# A minibinder against an anti-sigma factor antagonist

The target is an anti-sigma factor antagonist from a Spirochaetota bacterium.

Target sequence: MKVEQRINYGYVIYDITGDITYDNFTEIEDAIKDTLPDNFINVVLNIERVPYINSSALGWLVKLMKEVNAKGYHFFLMNVNQEIMGLLKLTNTLQYFKIIPNEQVLVEKEKKKELDKILNEIEEEKQE

Starting binder: QEEISLDVLLLIFDIVAKIMQIFEEAAKGMENEEELEEAYEELEEEYVEKYKDEFTEDELEFFRKLFRYDFEFFRRRRRRRQQ

In silico complex, binder last:
Amino acid sequence: MKVEQRINYGYVIYDITGDITYDNFTEIEDAIKDTLPDNFINVVLNIERVPYINSSALGWLVKLMKEVNAKGYHFFLMNVNQEIMGLLKLTNTLQYFKIIPNEQVLVEKEKKKELDKILNEIEEEKQE
Amino acid sequence: QEEISLDVLLLIFDIVAKIMQIFEEAAKGMENEEELEEAYEELEEEYVEKYKDEFTEDELEFFRKLFRYDFEFFRRRRRRRQQ
Repeated sequence: MKVEQRINYGYVIYDITGDITYDNFTEIEDAIKDTLPDNFINVVLNIERVPYINSSALGWLVKLMKEVNAKGYHFFLMNVNQEIMGLLKLTNTLQYFKIIPNEQVLVEKEKKKELDKILNEIEEEKQE
Repeated sequence: QEEISLDVLLLIFDIVAKIMQIFEEAAKGMENEEELEEAYEELEEEYVEKYKDEFTEDELEFFRKLFRYDFEFFRRRRRRRQQ
């Protein structure tokens, strides 16, 4: 199991590789909590490389989401596969998570933000 | 179609997780799939009866579904290791 942090698109992204188990919840949780930056508000848990989870992993995900949100961040799951999506639906917990389908969504949001900034600068220059 | 509160959902998740830890330890000596199923069924009934008066029927049904899901998850992982 591996947790890696990166900052892209205005989001703090945690890439999880491997199984999320009872034995490693604390390690993952500590890695995230110890590295949450003060100058970002959007936190993403990327589970592209987590093929399956059980009920203990789901319970941990819900608790982690609540803690991160309570600290003033916005918690997201990214790249949720069909197996995990099925579990979220089965347990009626999907409604508690903000889901980003894939990283391309964040890329497009960043491009739109840059375009809006450029257009606003052009508009302000015309006000003279 | 009653919604289970998030607090009760989390409690049920914790209960099932603890039960599955007990089951997985006990299952180390079991190689027969029928034996595994019987042990699962006995444990399920034991804990449903234990919590019968603390949870609604919908909450107990949720417990059963989640416990079955974790049991199947355990069986799939175990079969993969035997390959």

All structures and effects of sequence changes described here are computed, and none is measured.

## Contacts along the first and third helices

In round 1, under L6->I + Q21->R + F73->S, predicted binding is worse than for the starting design. I6 and R21 keep their predecessors' target partners: V62, K66 and Y96 for the first, Y22 for the second. In the binder's third helix, F73 lies across the target's Y52, I53 and N54, whereas the small, polar serine reaches only Y52. Binder R77 also loses its salt bridge to target D19. Both losses may contribute.

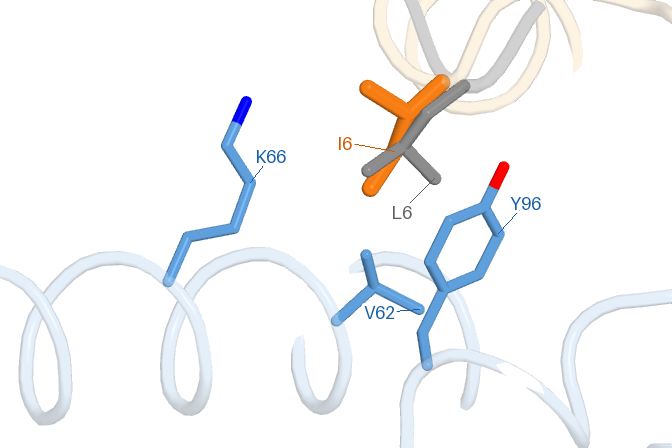
L6->I beside V62, K66 and Y96, with the old side chain in gray, the new one in orange and target residues in blue. In every panel, a dashed line is a polar contact in that particular model; the text follows the consensus of the predictions, so the two can differ.

In round 2, the D70->I + R77->E + R80->H mutant looks like a large step backward, and the prediction cannot place it reliably on the target. Binder D70 normally hydrogen-bonds to both the side chain and backbone of target S55, which isoleucine's side chain cannot do. R77->E also makes the partner of target D19 acidic. Either could be costly, but there are no trustworthy new contacts to inspect.

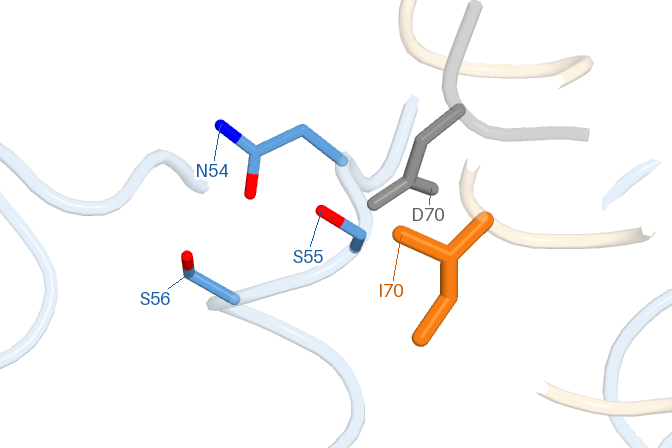
D70->I with target residues N54, S55 and S56.

Round 3 brings L9->H + F62->T, and the binder is expected to hold the target more loosely. H9 reaches the target's N92 and T93 and hydrogen-bonds to the backbone of T91, where leucine makes only glancing contact. However, T62 gives up the phenylalanine's contact with T91. The new hydrogen bond may not repay that loss of nonpolar cover.

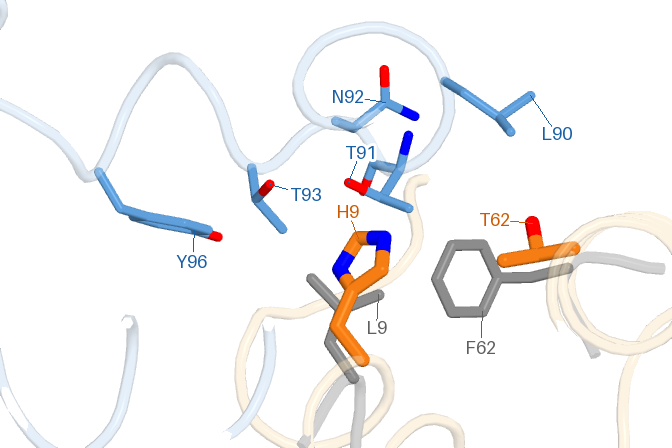
L9->H + F62->T near target L90, T91, N92, T93 and Y96.

For E3->K + L6->F in round 4, the predicted interaction is weakened. The binder's loop residue E3 only brushes target N92 and Q95, and lysine finds no lasting partner. F6 meets the same target residues as leucine, so the contacts do not explain the decline.

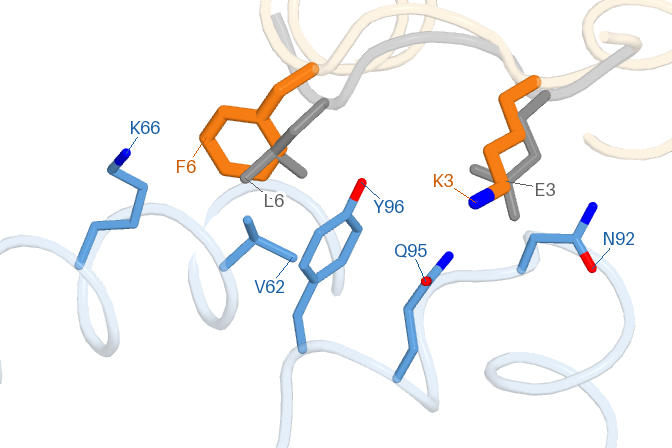
E3->K + L6->F near target V62, K66, N92, Q95 and Y96.

## The T91 surface and the Y52 loop

Round 5 introduces E2->P + F62->M, and predicted affinity improves. Proline, in the binder's opening loop, rests against target N92, where glutamate has no stable contact. Methionine keeps the contact with target T91 that threonine lost, and its flexible nonpolar chain may fit there more easily than a ring. Credit cannot be divided between the changes, and both carry forward in the best design so far.

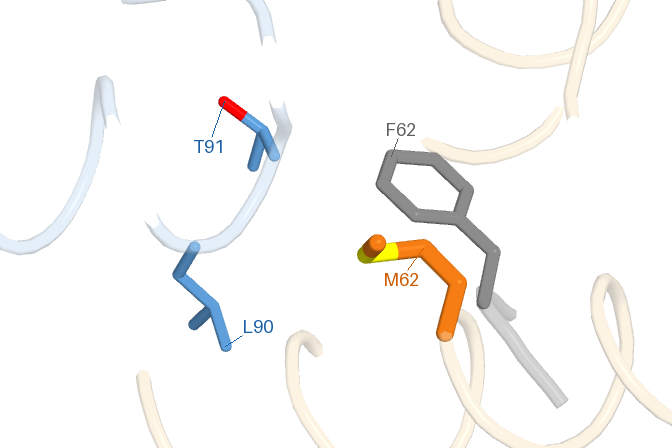
F62->M beside target L90 and T91.

Under L9->Q + F73->V in round 6, predicted binding is essentially unaffected. Glutamine, like histidine before it, hydrogen-bonds to the backbone of target T91. Valine keeps the contact with target Y52 but lets go of I53 and N54. The effects may cancel or may both be small, and the pair is not kept.

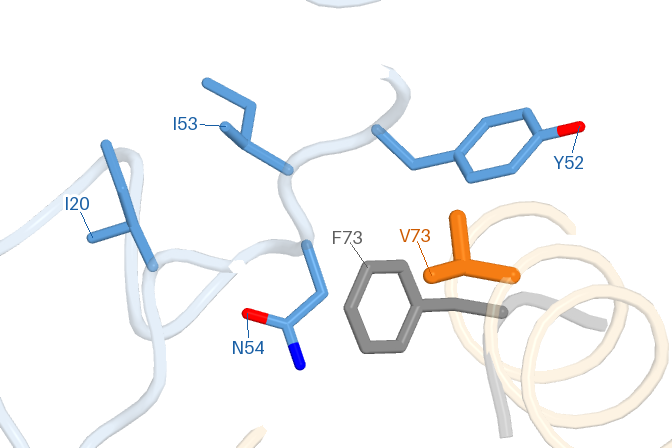
F73->V with target I20, Y52, I53 and N54.

In round 7, the G29->T + F73->V + R76->K mutant looks like an improvement in the prediction. V73 now touches target Y52 and N54, and K76 preserves arginine's contact with Y52 and salt bridge to target E83. Binder R77 gains a hydrogen bond to the Y52 backbone, perhaps because smaller neighbours give it room. T29 has no regular target partner, so any effect is probably indirect. No single change is shown to be responsible, and all three join the best design so far.

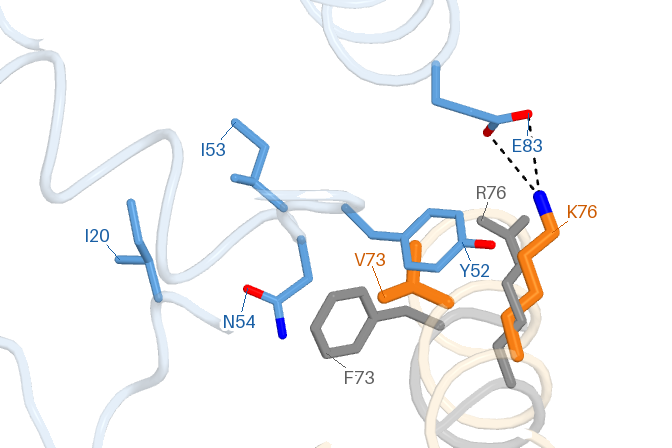
F73->V + R76->K with target I20, Y52, I53, N54 and E83.

## The central helical face

Round 8 brings L10->F + L66->S, and the binder is expected to hold the target much more loosely. F10 adds target G59 to leucine's contact with V62. S66 forms a backbone hydrogen bond to target S55 but abandons T91, and binder R77 loses its bond to the Y52 backbone. A crowded ring at 10 or an underfilled space at 66 could be responsible.

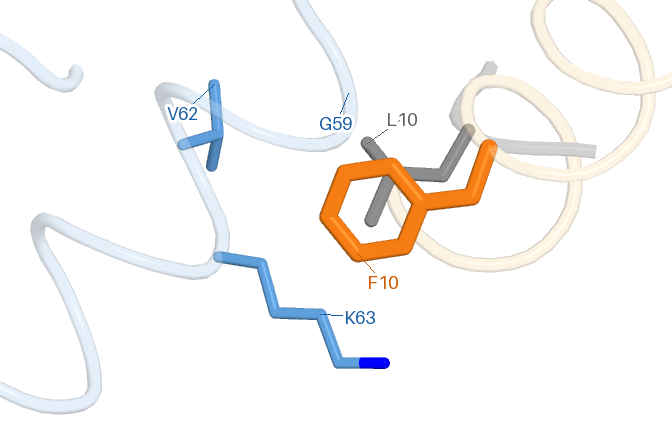
L10->F with target G59, V62 and K63.

For V16->I + L66->Y in round 9, the predicted interaction is greatly weakened. I16 has less contact with target S55 than valine does. Y66 reaches target L90 and T91 and makes a backbone hydrogen bond to S55, but binder M62 loses T91, A17 loses S56, and R77 again loses the Y52 backbone. Together with round 8, this suggests that leucine's size and shape help seat the helices.

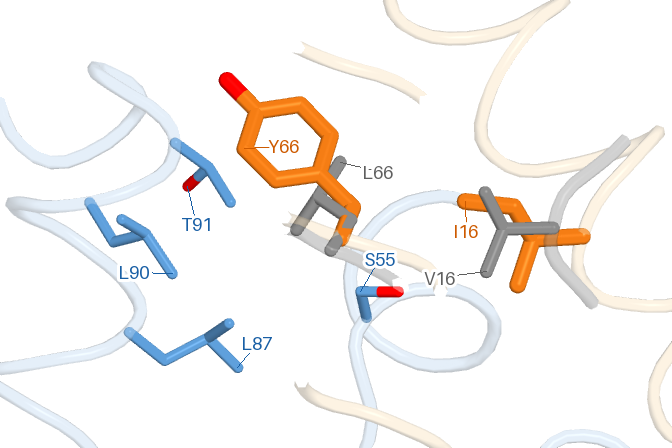
V16->I + L66->Y with target S55, L87, L90 and T91.

Round 10 introduces L6->Y + R80->N, and predicted affinity worsens. Tyrosine adds target K66 to leucine's contacts with V62 and Y96. The short, neutral N80 only grazes target Y52 and forfeits arginine's salt bridge to D19. That loss is a plausible cause, although this is also another unfavourable variant lacking L6.

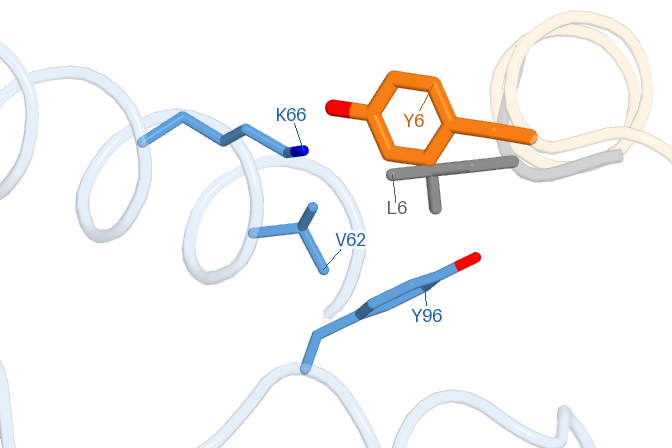
L6->Y with target V62, K66 and Y96.

## Around D19 and S55

Under Q21->A + M62->K + R77->Q in round 11, predicted binding is far worse. Alanine no longer reaches target Y22. K62 trades nonpolar contact with target T91 for a hydrogen bond to the L90 backbone. Q77 touches target Y52 but loses both arginine's bond to that backbone and its salt bridge to D19. With three sites disturbed, the cost cannot be assigned to one.

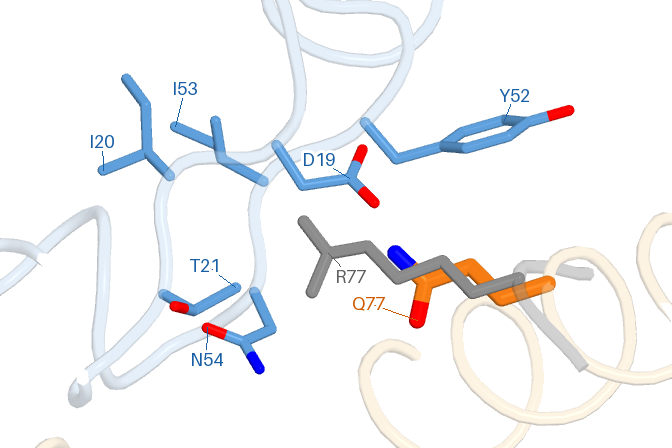
R77->Q with target D19, I20, T21, Y52, I53 and N54.

In round 12, the F13->L + V16->S mutant looks about even in the prediction and is not kept. L13 still covers target S55, L58 and G59, although it falls short of T91 and T93, and S16 only skims S55. A smaller hydrophobic residue apparently suffices at 13, and close contact from 16 seems dispensable in this pairing.

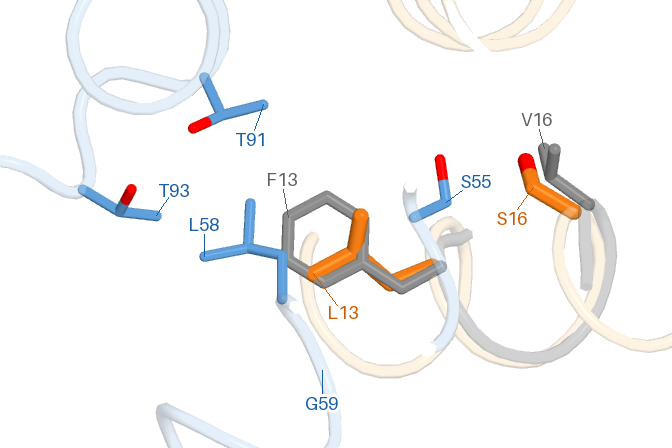
F13->L + V16->S with target S55, L58, G59, T91 and T93.

Round 13 brings Q21->I + D70->R, and the binder is expected to hold the target far more loosely, with no dependable bound arrangement. Binder Q21's contact with target Y22 may matter, but the likelier cause is the loss of D70. Target S55 begins a helix, where exposed backbone NH groups suit a short, negatively charged acceptor. Arginine is long, positive and a hydrogen-bond donor.

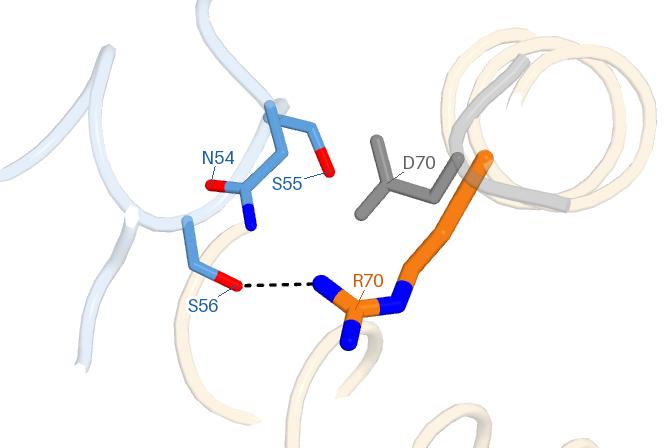
D70->R with target N54, S55 and S56.

For D70->T + R80->Y in round 14, the predicted interaction is greatly weakened. Although threonine is small and polar, it reproduces neither hydrogen bond to target S55 and merely grazes Y52. Y80 gives up the salt bridge to target D19. Every variant lacking D70 has fared very poorly, which points to this aspartate as an anchor, though it is never changed alone.

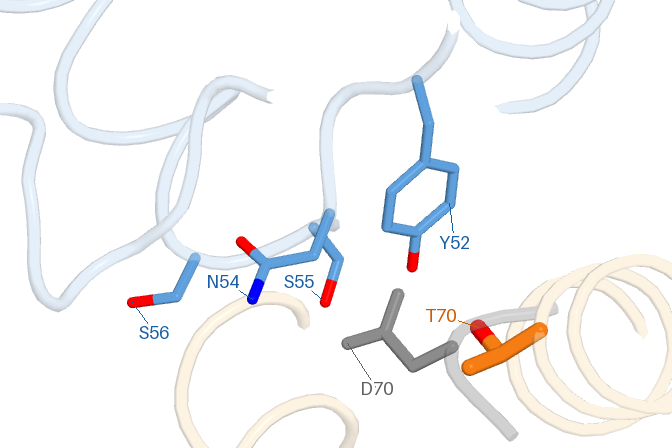
D70->T with target Y52, N54, S55 and S56.

## Aromatic side chains near L87 and T91

Round 15 introduces V16->Y + Y69->H, and predicted affinity worsens. Y16 makes only faint contact with target S55 and S56. H69 touches target L87 and L90 but lacks the tyrosine's hydrogen bond to the E83 backbone, probably because it is shorter. Binder D70 also loses its bond to the S55 backbone, so the changes may be unsettling that anchor.

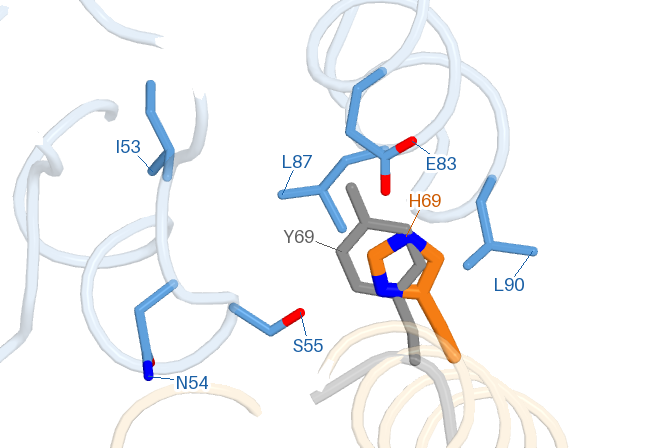
Y69->H with target I53, N54, S55, E83, L87 and L90.

Under F13->Y + V16->L + R77->E in round 16, predicted binding is worse. L16 keeps the contact with target S55, and Y13 keeps phenylalanine's target partners except T93. E77 replaces the salt bridge to target D19 with a nearby like charge and loses the bond to the Y52 backbone. Repulsion probably contributes, though the tyrosine may share the cost.

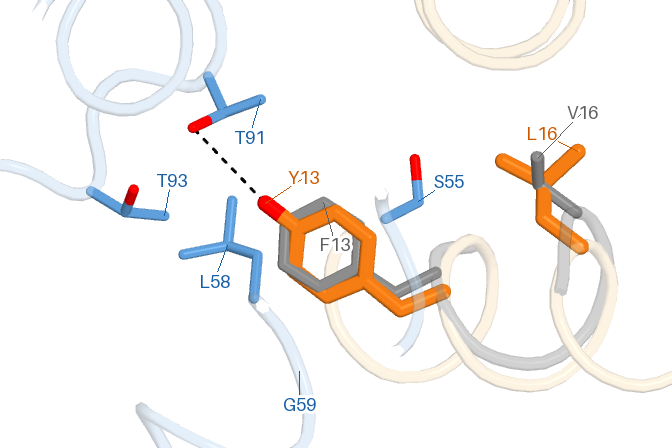
F13->Y + V16->L with target S55, L58, G59, T91 and T93.

In round 17, the F13->Y + K65->E mutant looks like a large step backward in the prediction. Y13 hydrogen-bonds to target T91 but misses T93, E65 still lies against target L90, and binder R77 loses its bond to the Y52 backbone. A hydroxyl may be awkward on this fairly nonpolar surface, or the charge reversal may be unfavourable. The contacts do not account for the size of the decline.

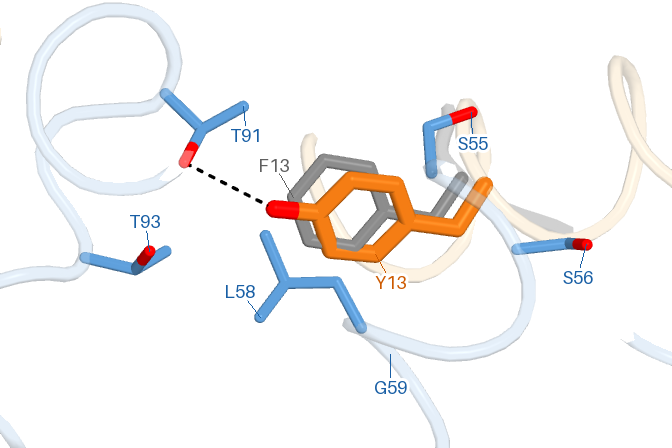
F13->Y with target S55, S56, L58, G59, T91 and T93.

## The assembled interface

The best design overall is that of round 7, carrying E2->P + G29->T + F62->M + F73->V + R76->K. It is predicted to bind far better than the starting design, and its interface is modelled with confidence.

Final binder: QPEISLDVLLLIFDIVAKIMQIFEEAAKTMENEEELEEAYEELEEEYVEKYKDEFTEDELEMFRKLFRYDFEVFRKRRRRRQQ

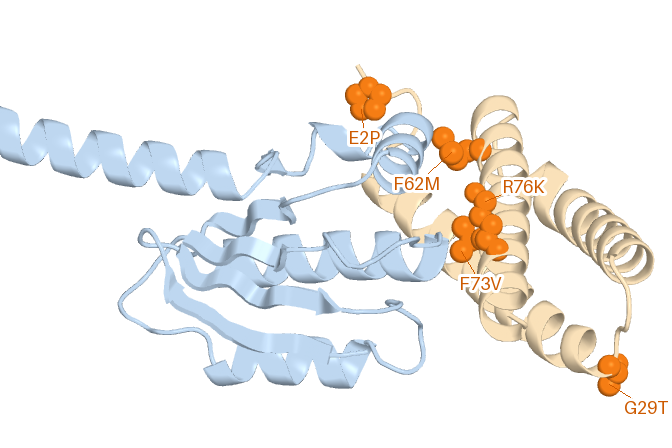
The whole final complex, with the target in pale blue, the binder in pale orange and side chains that differ from the start as orange spheres.

Since every round combines changes, the preferences at single positions are inferences. Most consistently, the predictions favor aspartate at binder position 70, hydrogen-bonded to the side chain and backbone of target S55. They also favor positive charges along the third helix: K76 facing target E83, and R77, R80 and R81 facing target D19. Binder Y69 suits its site by touching target L87 while reaching the E83 backbone.

Elsewhere, the predictions favor nonpolar side chains of moderate size. Binder L6 and L10 cover target V62, M62 and L66 cover target T91, and V73 fits beside target Y52 and N54. Position 13 accepts phenylalanine or leucine over target L58 and G59.

The predictions argue against replacing the binder's D70 or L66, removing the positive charge at 77 or 80, and placing polar residues at 62. They also disfavor the variants with new aromatic rings at 6, 10 or 16, or with tyrosine at 13. An added hydrogen bond is no assurance of better predicted binding, particularly when it comes at the expense of existing nonpolar contact.